Designing a minibinder against a DUF4325 domain-containing protein

A tyrosine on a loop rich in glycine and proline is the landmark of this binding site. The target is a DUF4325 domain-containing protein from Alphaproteobacteria, and the binder is a 64-residue miniprotein with two helices. Nothing here has been measured: all structures and effects on binding are computed.

Target sequence: MTTSINIARDYTPYPGGRYPEDGKGNGTTFREKFLLPIIREGKTADVVLDGAAGYPSSFLDEAFAGLVRNEGFTPEQVLAAFHFVATQPGFGRFILLVEDFIRKASPEGARTRGH

Starting binder: MDFEEMTEEEFRELLIREYRKAIEYVLENYPGSPSFRERMIEDFKENYEDQLYEFIERRRERER

A model of the two together, with the target as the first chain:
């Protein structure tokens, strides 16, 4: 079954920042609450981008590329798990941005930091 | 939301209204520095401008 995540409806219409101290709509909280449960279980989700005020780059990078950097998934695993949907005028560029962030990310020692 | 049935003026007024809400929300709910909040607000403004531009371009293409 494919889950549908609507960021504006399910999380916030005003995403921004990387970490909880930045604000309620930060990328780390979103990653942990919505993305990790999907990808760790080998599931897929449609990620609907419509309805938000926009997507600051720090939010997109931390939420999605953070799966590669912090959680040790490959870019290919992340792109296979999450299918971005944008139909609103001007929103297609966010798909390009987030996919670029995912593809350019490298794991940050997840295997060597297995404390 | 059905953007295809809106007029350009209706869409522009929607975007202005949504931008004002976004400003209020950021000022009330993002505790970071003033420069962090200003950057978020500017990011949202640019996104609303991009939306209006693309809406107008889609309408022009349909009318050709």
């Amino acid at each position: 079954m494919t889950t549908s995540i609507n960021i504006a409806r399910d999380y916030t219409p005003y995403p921004g920042g990387r970490y909880p101290e930045d604000g309620k709509g930060n990328g780390t909280t979103f990653r942990e609450k919505f993305l990790l449960p999907i990808i760790r279980e080998g599931k897929t989700a449609d990620v609907v981008l419509d309805g938000a005020a926009g997507y600051p780059s720090s939010f997109l990078d931390e939420a999605f590329a953070g799966l590669v950097r912090n959680e040790g998934f490959t870019p290919e695993q992340v792109l296979a798990a999450f299918h971005f949907v944008a139909t609103q005028p001007g929103f297609g560029r966010f798909i390009l941005l987030v996919e670029d962030f995912i593809r350019k990310a490298s794991p940050e020692g997840a295997r060597t930091r297995g404390h | 939301m059905d953007f295809e049935e809106m007029t350009e003026e209706e869409f522009r007024e929607l975007l202005i209204r949504e931008y004002r809400k976004a400003i209020e929300y950021v000022l009330e709910n993002y505790p970071g520095s003033p420069s962090f909040r200003e950057r978020m607000i500017e990011d949202f403004k640019e996104n609303y401008e991009d939306q209006l531009y693309e809406f107008i371009e889609r309408r022009r293409e349909r009318e050709r």

The landmark is target Y14, which meets binder A22, Y25 and F44. The binder's second helix continues across the target's A53–P56 loop to its T87–G90 loop, beside F91, R93 and F94.

Each variant is compared with the parent sequence, meaning the best design so far, and its changes are carried forward only where stated. Changed residues always belong to the binder, and the residues they touch belong to the target.

1. F44Y adds a hydroxyl to a second-helix ring that lies against Y14, A53, G54 and P56. The modelled interface improves, and this variant becomes the parent sequence. Y44 keeps those contacts and adds hydrogen bonding to the backbone of Y14 and P15. The likely gain is that the hydroxyl satisfies exposed loop backbone without sacrificing the ring's fit.

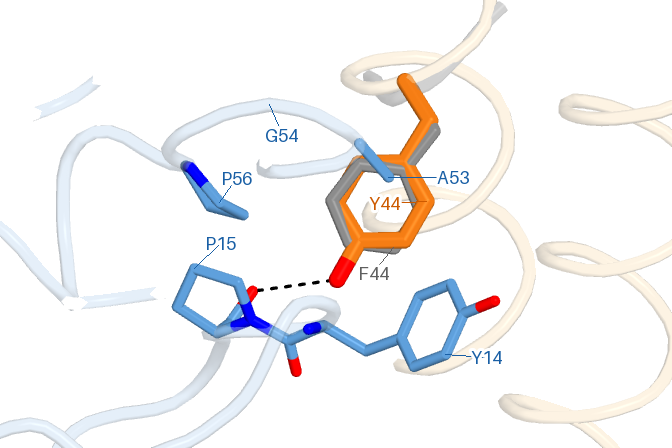
F44Y beside target Y14, P15, A53, G54 and P56, with the old side chain gray, the new one orange and target residues blue. These views use one predicted model apiece and draw its polar contacts as dashes; the text counts only contacts that most of the models share.

2. F3Y/Q51R/E54I alters the group around target P89. F3, in the N-terminal loop, touches that proline; on the second helix, Q51 hydrogen-bonds to Q88 and meets P89 and F91, while E54 lies along P89 and G90. The combination is predicted to weaken binding. Y3 leaves P89 and bonds to Q88, R51 loses its bond to Q88, and I54 keeps the old contacts. Binder N47 also loses touch with F91. Poorer coverage of this nonpolar patch may be the cost.

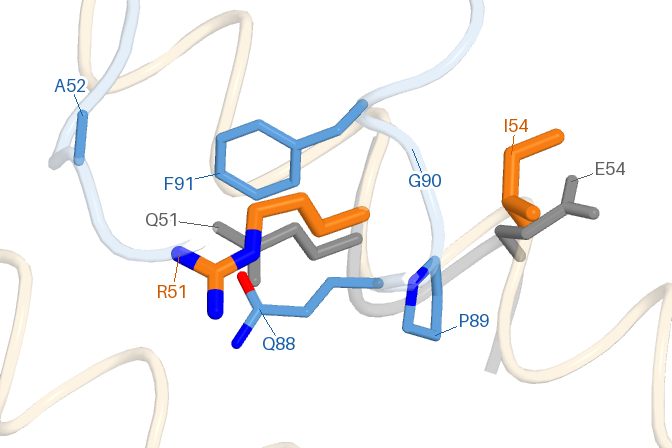
Q51R and E54I near target Q88, P89, G90 and F91.

3. In R12E/N47S/R58Y, first-helix R12 has no lasting target contact. On the second helix, N47 hydrogen-bonds to the A53 backbone amid G54, F91 and F94, and R58 bonds to the T87 backbone while resting on P89. The variant is predicted to be severely damaging, and the binder cannot be placed reliably. Serine may be too short, and tyrosine the wrong shape, to preserve those backbone bonds.

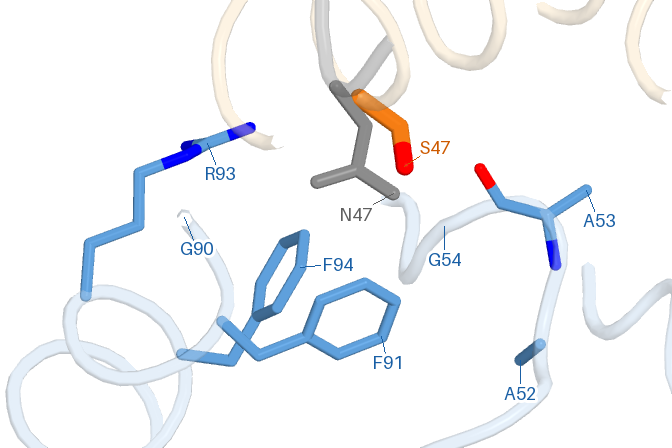
N47S overlaid on the parent's pose, near target A53, G54, F91 and F94.

4. P31A/D43S/N47D/D50A replaces P31, which touches D22 from the loop between the helices; D43, which touches P56; N47, bonded to the A53 backbone; and D50, salt-bridged to R93. The modelled interface deteriorates sharply, leaving no trustworthy arrangement to inspect. One possible cause is that aspartate at 47 lacks asparagine's hydrogen-bond donor and brings a charge close to target phenylalanines.

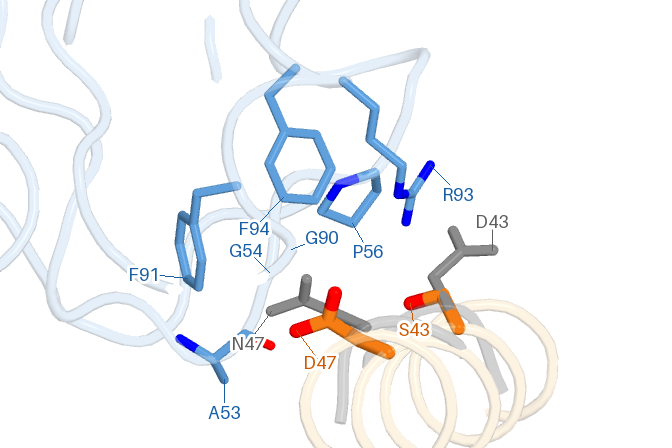
N47D and D43S overlaid on the parent's pose, near target A53, P56, F91 and F94.

5. K21F/Y44I/N47F changes first-helix K21, which only grazes Y14, together with Y44 and N47, which bond to the backbones of the Y14 and A53 loops respectively. Binding is predicted to weaken greatly, and no dependable complex emerges. Neither isoleucine nor phenylalanine can form a side-chain hydrogen bond, suggesting that nonpolar bulk alone is a poor substitute here.

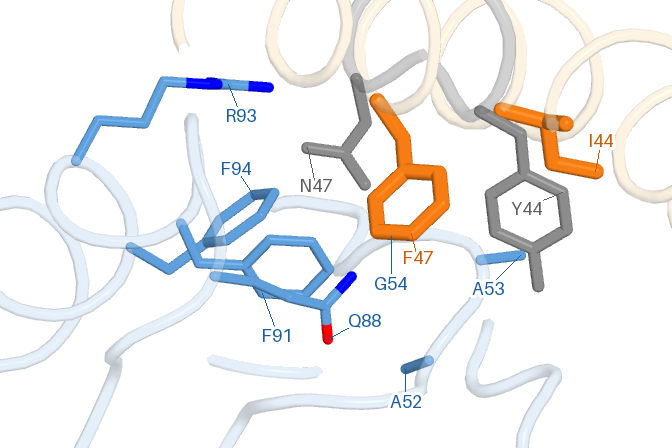
N47F and Y44I overlaid on the parent's pose, near target A53, G54, F91 and F94.

6. Q51I exchanges the glutamine that bonds to Q88 and lies against P89 and F91. This change alone is predicted to be highly damaging, and the binder's placement becomes uncertain. Isoleucine is shorter and branches next to the backbone, so it plausibly cannot extend along this surface as glutamine does.

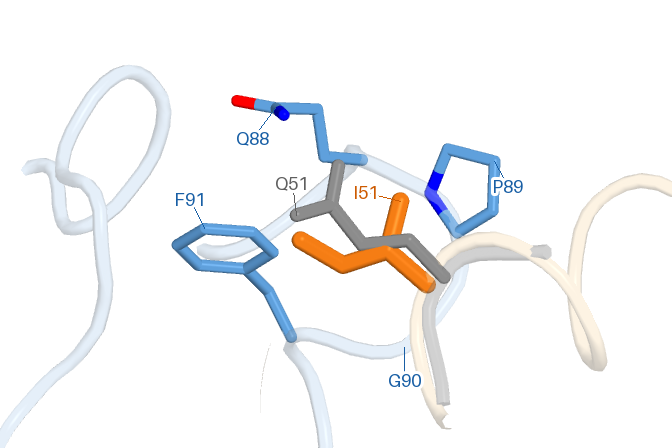
Q51I overlaid on the parent's pose, beside target Q88, P89, G90 and F91.

7. N29S/F36Y/N47S/R58Y involves first-helix N29, which brushes K24, and second-helix F36, which meets G17 and D22, as well as N47 and R58 with their backbone bonds to A53 and T87. The modelled interface deteriorates greatly, with no reliable binding position. The pair N47S/R58Y is shared with variant 3, which makes it the natural suspect, although neither change is isolated.

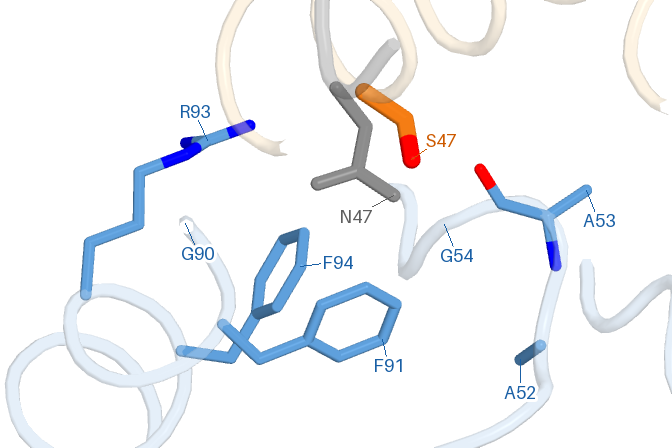
N47S overlaid on the parent's pose, with target A53, G54, F91 and F94.

8. M40I/D43A/E54D changes second-helix residues that touch G16 (M40), P56 (D43), and P89 and G90 (E54). The set is predicted to strengthen binding, and all of it enters the parent sequence. The old contacts persist, while I40 also reaches P56 and D54 hydrogen-bonds to the G90 backbone. Binder Y30 trades a backbone bond to G25 for one to G16. The shorter acid may suit the loop's geometry, and I40 and A43 may give P56 a better nonpolar seat, but their contributions cannot be separated.

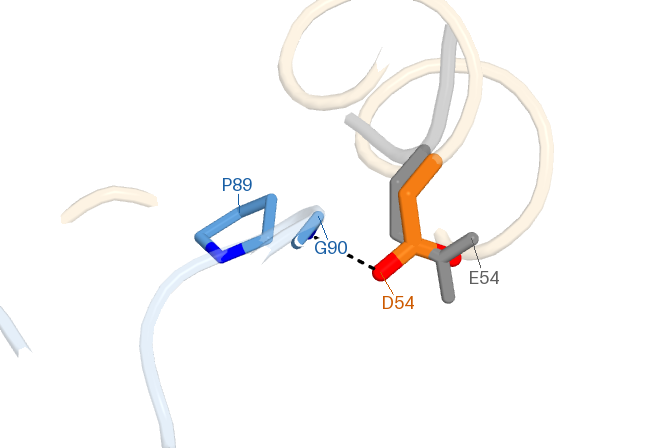
E54D beside target P89 and G90.

9. Y53E puts an acid at a second-helix position with no persistent target contact. It is predicted to be tolerated, without gain, so the parent sequence stays. E53 finds no partner either, which probably explains why such different chemistry matters so little.

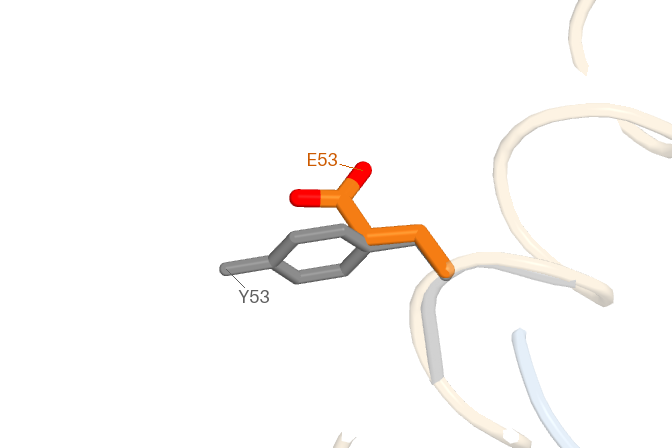
Y53E, with no target residue near enough to be drawn.

10. A22W/N47T/R58I replaces first-helix A22, which sits against Y14, and the side chains that bond to the A53 and T87 backbones. The prediction is much weaker binding, with no credible placement on the target. Tryptophan could crowd Y14, while threonine and isoleucine could forfeit the backbone bonds; any of these might be responsible.

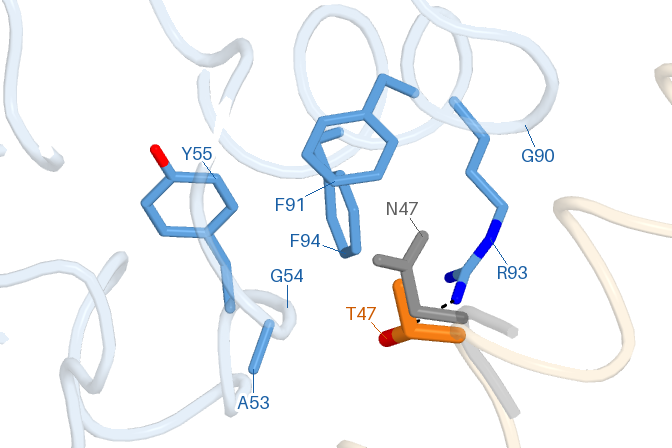
N47T near target A53, G54, F91 and F94.

11. I23V/D50A/Q51M/E57R changes D50, the salt-bridge partner of R93, and Q51, which bonds to Q88 and touches P89 and F91. I23 and E57 make no regular contact. The modelled interface improves, and this becomes the parent sequence. A50 only skims G90 and R93, M51 keeps P89 and F91 without the Q88 bond, and V23 and R57 remain out of contact. Binder Y48 now meets A53. The salt bridge and the Q88 bond thus appear dispensable. Set beside Q51I, the result suggests that position 51 needs a flexible, unbranched reach, though methionine cannot be given sole credit.

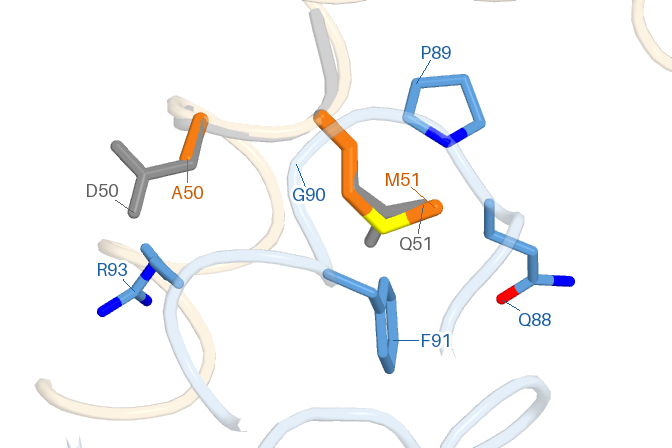
Q51M and D50A beside target Q88, P89, G90, F91 and R93.

12. A22M/Y44M/Y48V/F55L alters A22 beside Y14, Y44 with its backbone bonds to Y14 and P15, Y48 against A53, and F55 against P89. Together the changes are predicted to be very damaging, and the complex cannot be modelled with confidence. Losing the ring and hydroxyl of Y44 is a likely contributor, as in variant 5, but the other changes could also matter.

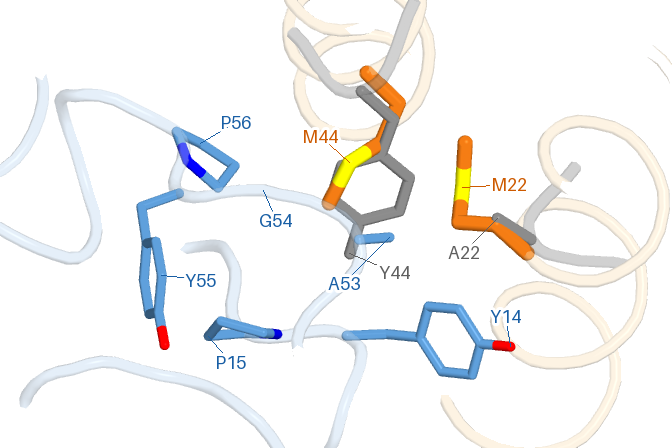
Y44M and A22M near target Y14, P15, A53, G54 and P56.

13. In M1Q/A50W/M51K, terminal M1 has no stable partner, A50 lightly brushes G90 and R93, and M51 covers P89 and F91. The modelled interface deteriorates markedly. Q1 remains free and W50 meets G90, but K51 leaves P89 and F91 and merely grazes Q88. Binder F3 loses Q88 and P89, and N47 loses G54. A new bond from Y30 to the G25 backbone and a salt bridge from binder E46 to R93 do not compensate. Lysine's charge probably suits the nonpolar patch poorly, and tryptophan's bulk may add to the disturbance.

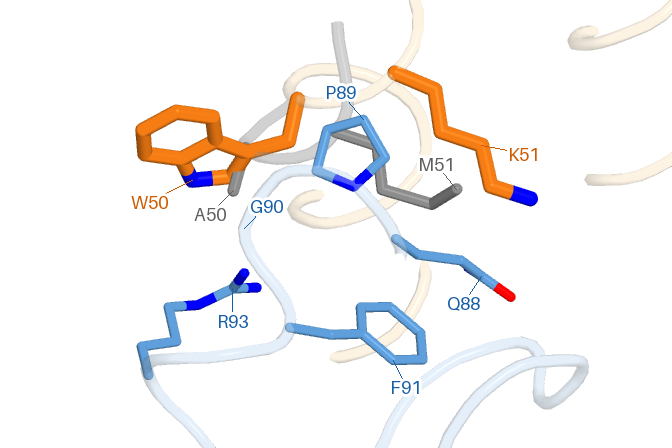
A50W and M51K near target Q88, P89, G90, F91 and R93.

14. M1P changes the first residue, which has no lasting contact with the target. Predicted binding is essentially unchanged, and the change is not kept. P1 also stays unengaged, as might be expected of a loose terminus. Binder N47 loses its close packing with A53 at no evident cost.

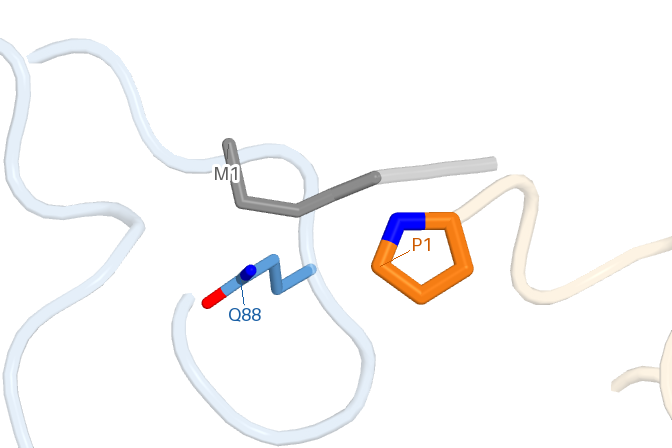
M1P with target Q88.

15. Y48K replaces the second-helix ring that rests on A53. The change is predicted to be tolerated, but brings no advantage. K48 makes no sustained contact, and the packing between binder N47 and A53 also lapses. These contacts with A53 therefore seem to contribute little.

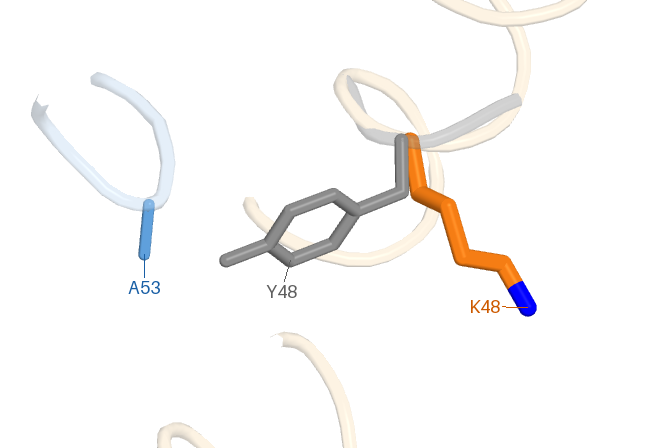
Y48K beside target A53.

16. Y19F/R37K/R39S changes Y19 on the first helix and R37 and R39 on the second, none of which consistently touches the target. The modelled interface is about as good as before. The replacements also stay clear of the target, which likely accounts for the result, and a new contact between binder P31 and G23 brings no evident benefit.

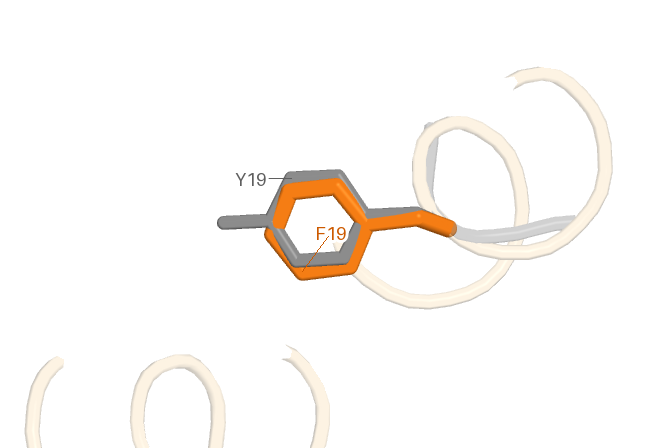
Y19F, with no target residue close enough to show.

17. F3R/M51L/F55Q/R58I changes residues that all touch P89; F3 also meets Q88, M51 meets F91, and R58 bonds to the T87 backbone. The variant is predicted to weaken binding substantially. L51 and Q55 retain their predecessors' contacts, whereas R3 and I58 disengage. The likely cost is a less enclosed P89 and the missing T87 bond, although a poorer fit at 51 or 55 cannot be excluded.

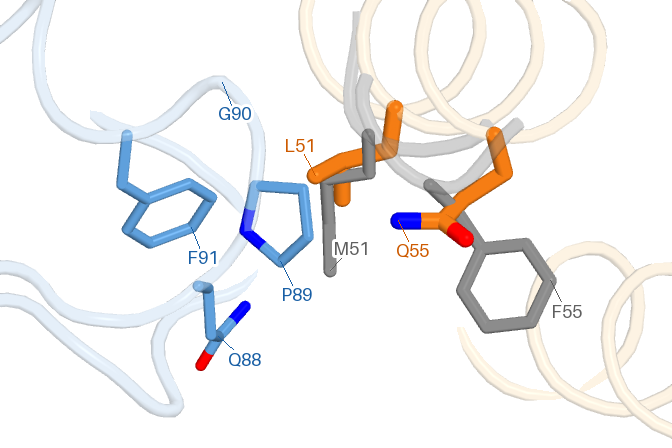
M51L and F55Q beside target Q88, P89, G90 and F91.

18. F36D/A43S/Y48K puts polar side chains where F36 touches G17 and D22, A43 touches P56, and Y48 touches A53. The predicted effect is roughly neutral, and the parent sequence stands. S43 still meets P56, but D36 and K48 lose contact. Binder Y30 also gives up its G16 bond and N47 its packing with A53, while P31 gains G23. The lost interactions are presumably peripheral.

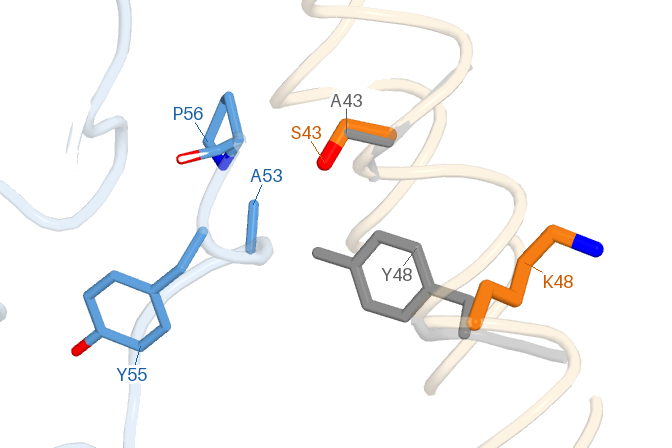
A43S and Y48K near target A53, Y55 and P56.

19. Y25I/Y30T/F55Y/R58V spans both ends of the site. First-helix Y25 leans on Y14, and loop residue Y30 bonds to the Y14 and G16 backbones while touching G16 and G23. F55 and R58 flank P89, with R58 bonded to the T87 backbone. The modelled interface deteriorates. I25 and Y55 keep their contacts and binder P31 gains G23, but T30 only brushes D22 and V58 has no partner. The shorter side chains at 30 and 58 probably cannot reach the target backbone.

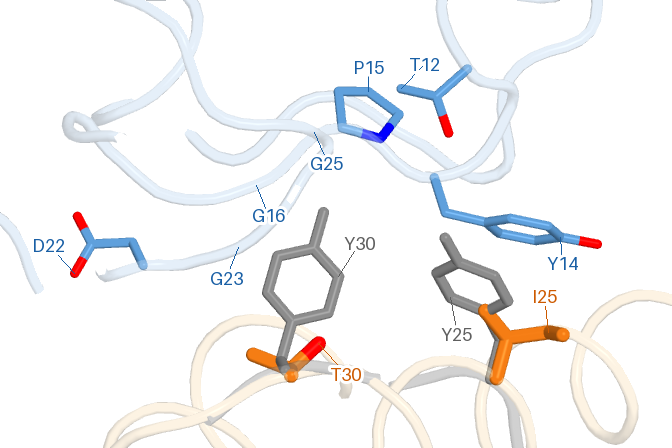
Y30T and Y25I near target Y14, G16, D22 and G23.

The best design overall is variant 11, which carries I23V/M40I/D43A/F44Y/D50A/Q51M/E54D/E57R relative to the start. Its interface is modelled with confidence and is predicted to be far better than the starting one.

Final binder: MDFEEMTEEEFRELLIREYRKAVEYVLENYPGSPSFRERIIEAYKENYEAMLYDFIRRRRERER

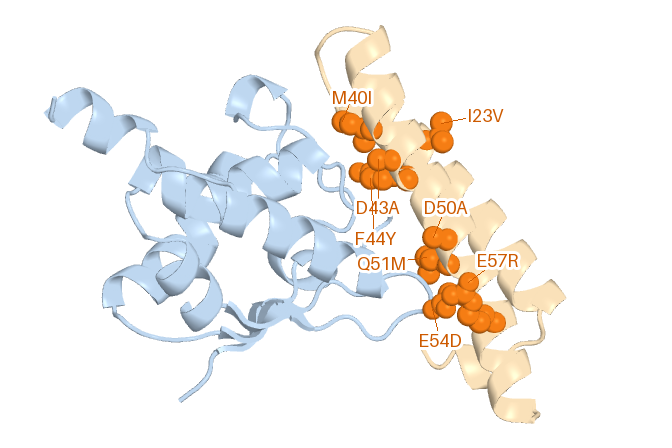
The whole final complex, with the target pale blue, the binder pale orange and side chains that differ from the start as orange spheres.

For this target, the predictions favor side chains that hydrogen-bond to exposed loop backbone. The clearest case is tyrosine at binder position 44, whose ring fits between target Y14 and P56 while its hydroxyl reaches the Y14 loop. They also favor keeping asparagine at 47 for A53, arginine at 58 for T87 and tyrosine at 30 for Y14. Every variant replacing one of these is predicted to bind less well, although always in company with other changes. Aspartate at 54, bonded to G90, fits the same pattern.

The predictions also favor close cover around target P89 and F91, supplied here by a flexible, uncharged methionine at binder position 51 and phenylalanines at 3 and 55. Near target P56, isoleucine at 40 and a small residue at 43 fit well. Binder positions 1, 19, 36, 37, 39, 48 and 53 accept change, and a salt bridge to target R93 appears unnecessary. The predictions argue against isoleucine at 51, probably against a positive charge there, and against giving up the backbone bonds from 44, 47 and 58 for nonpolar bulk.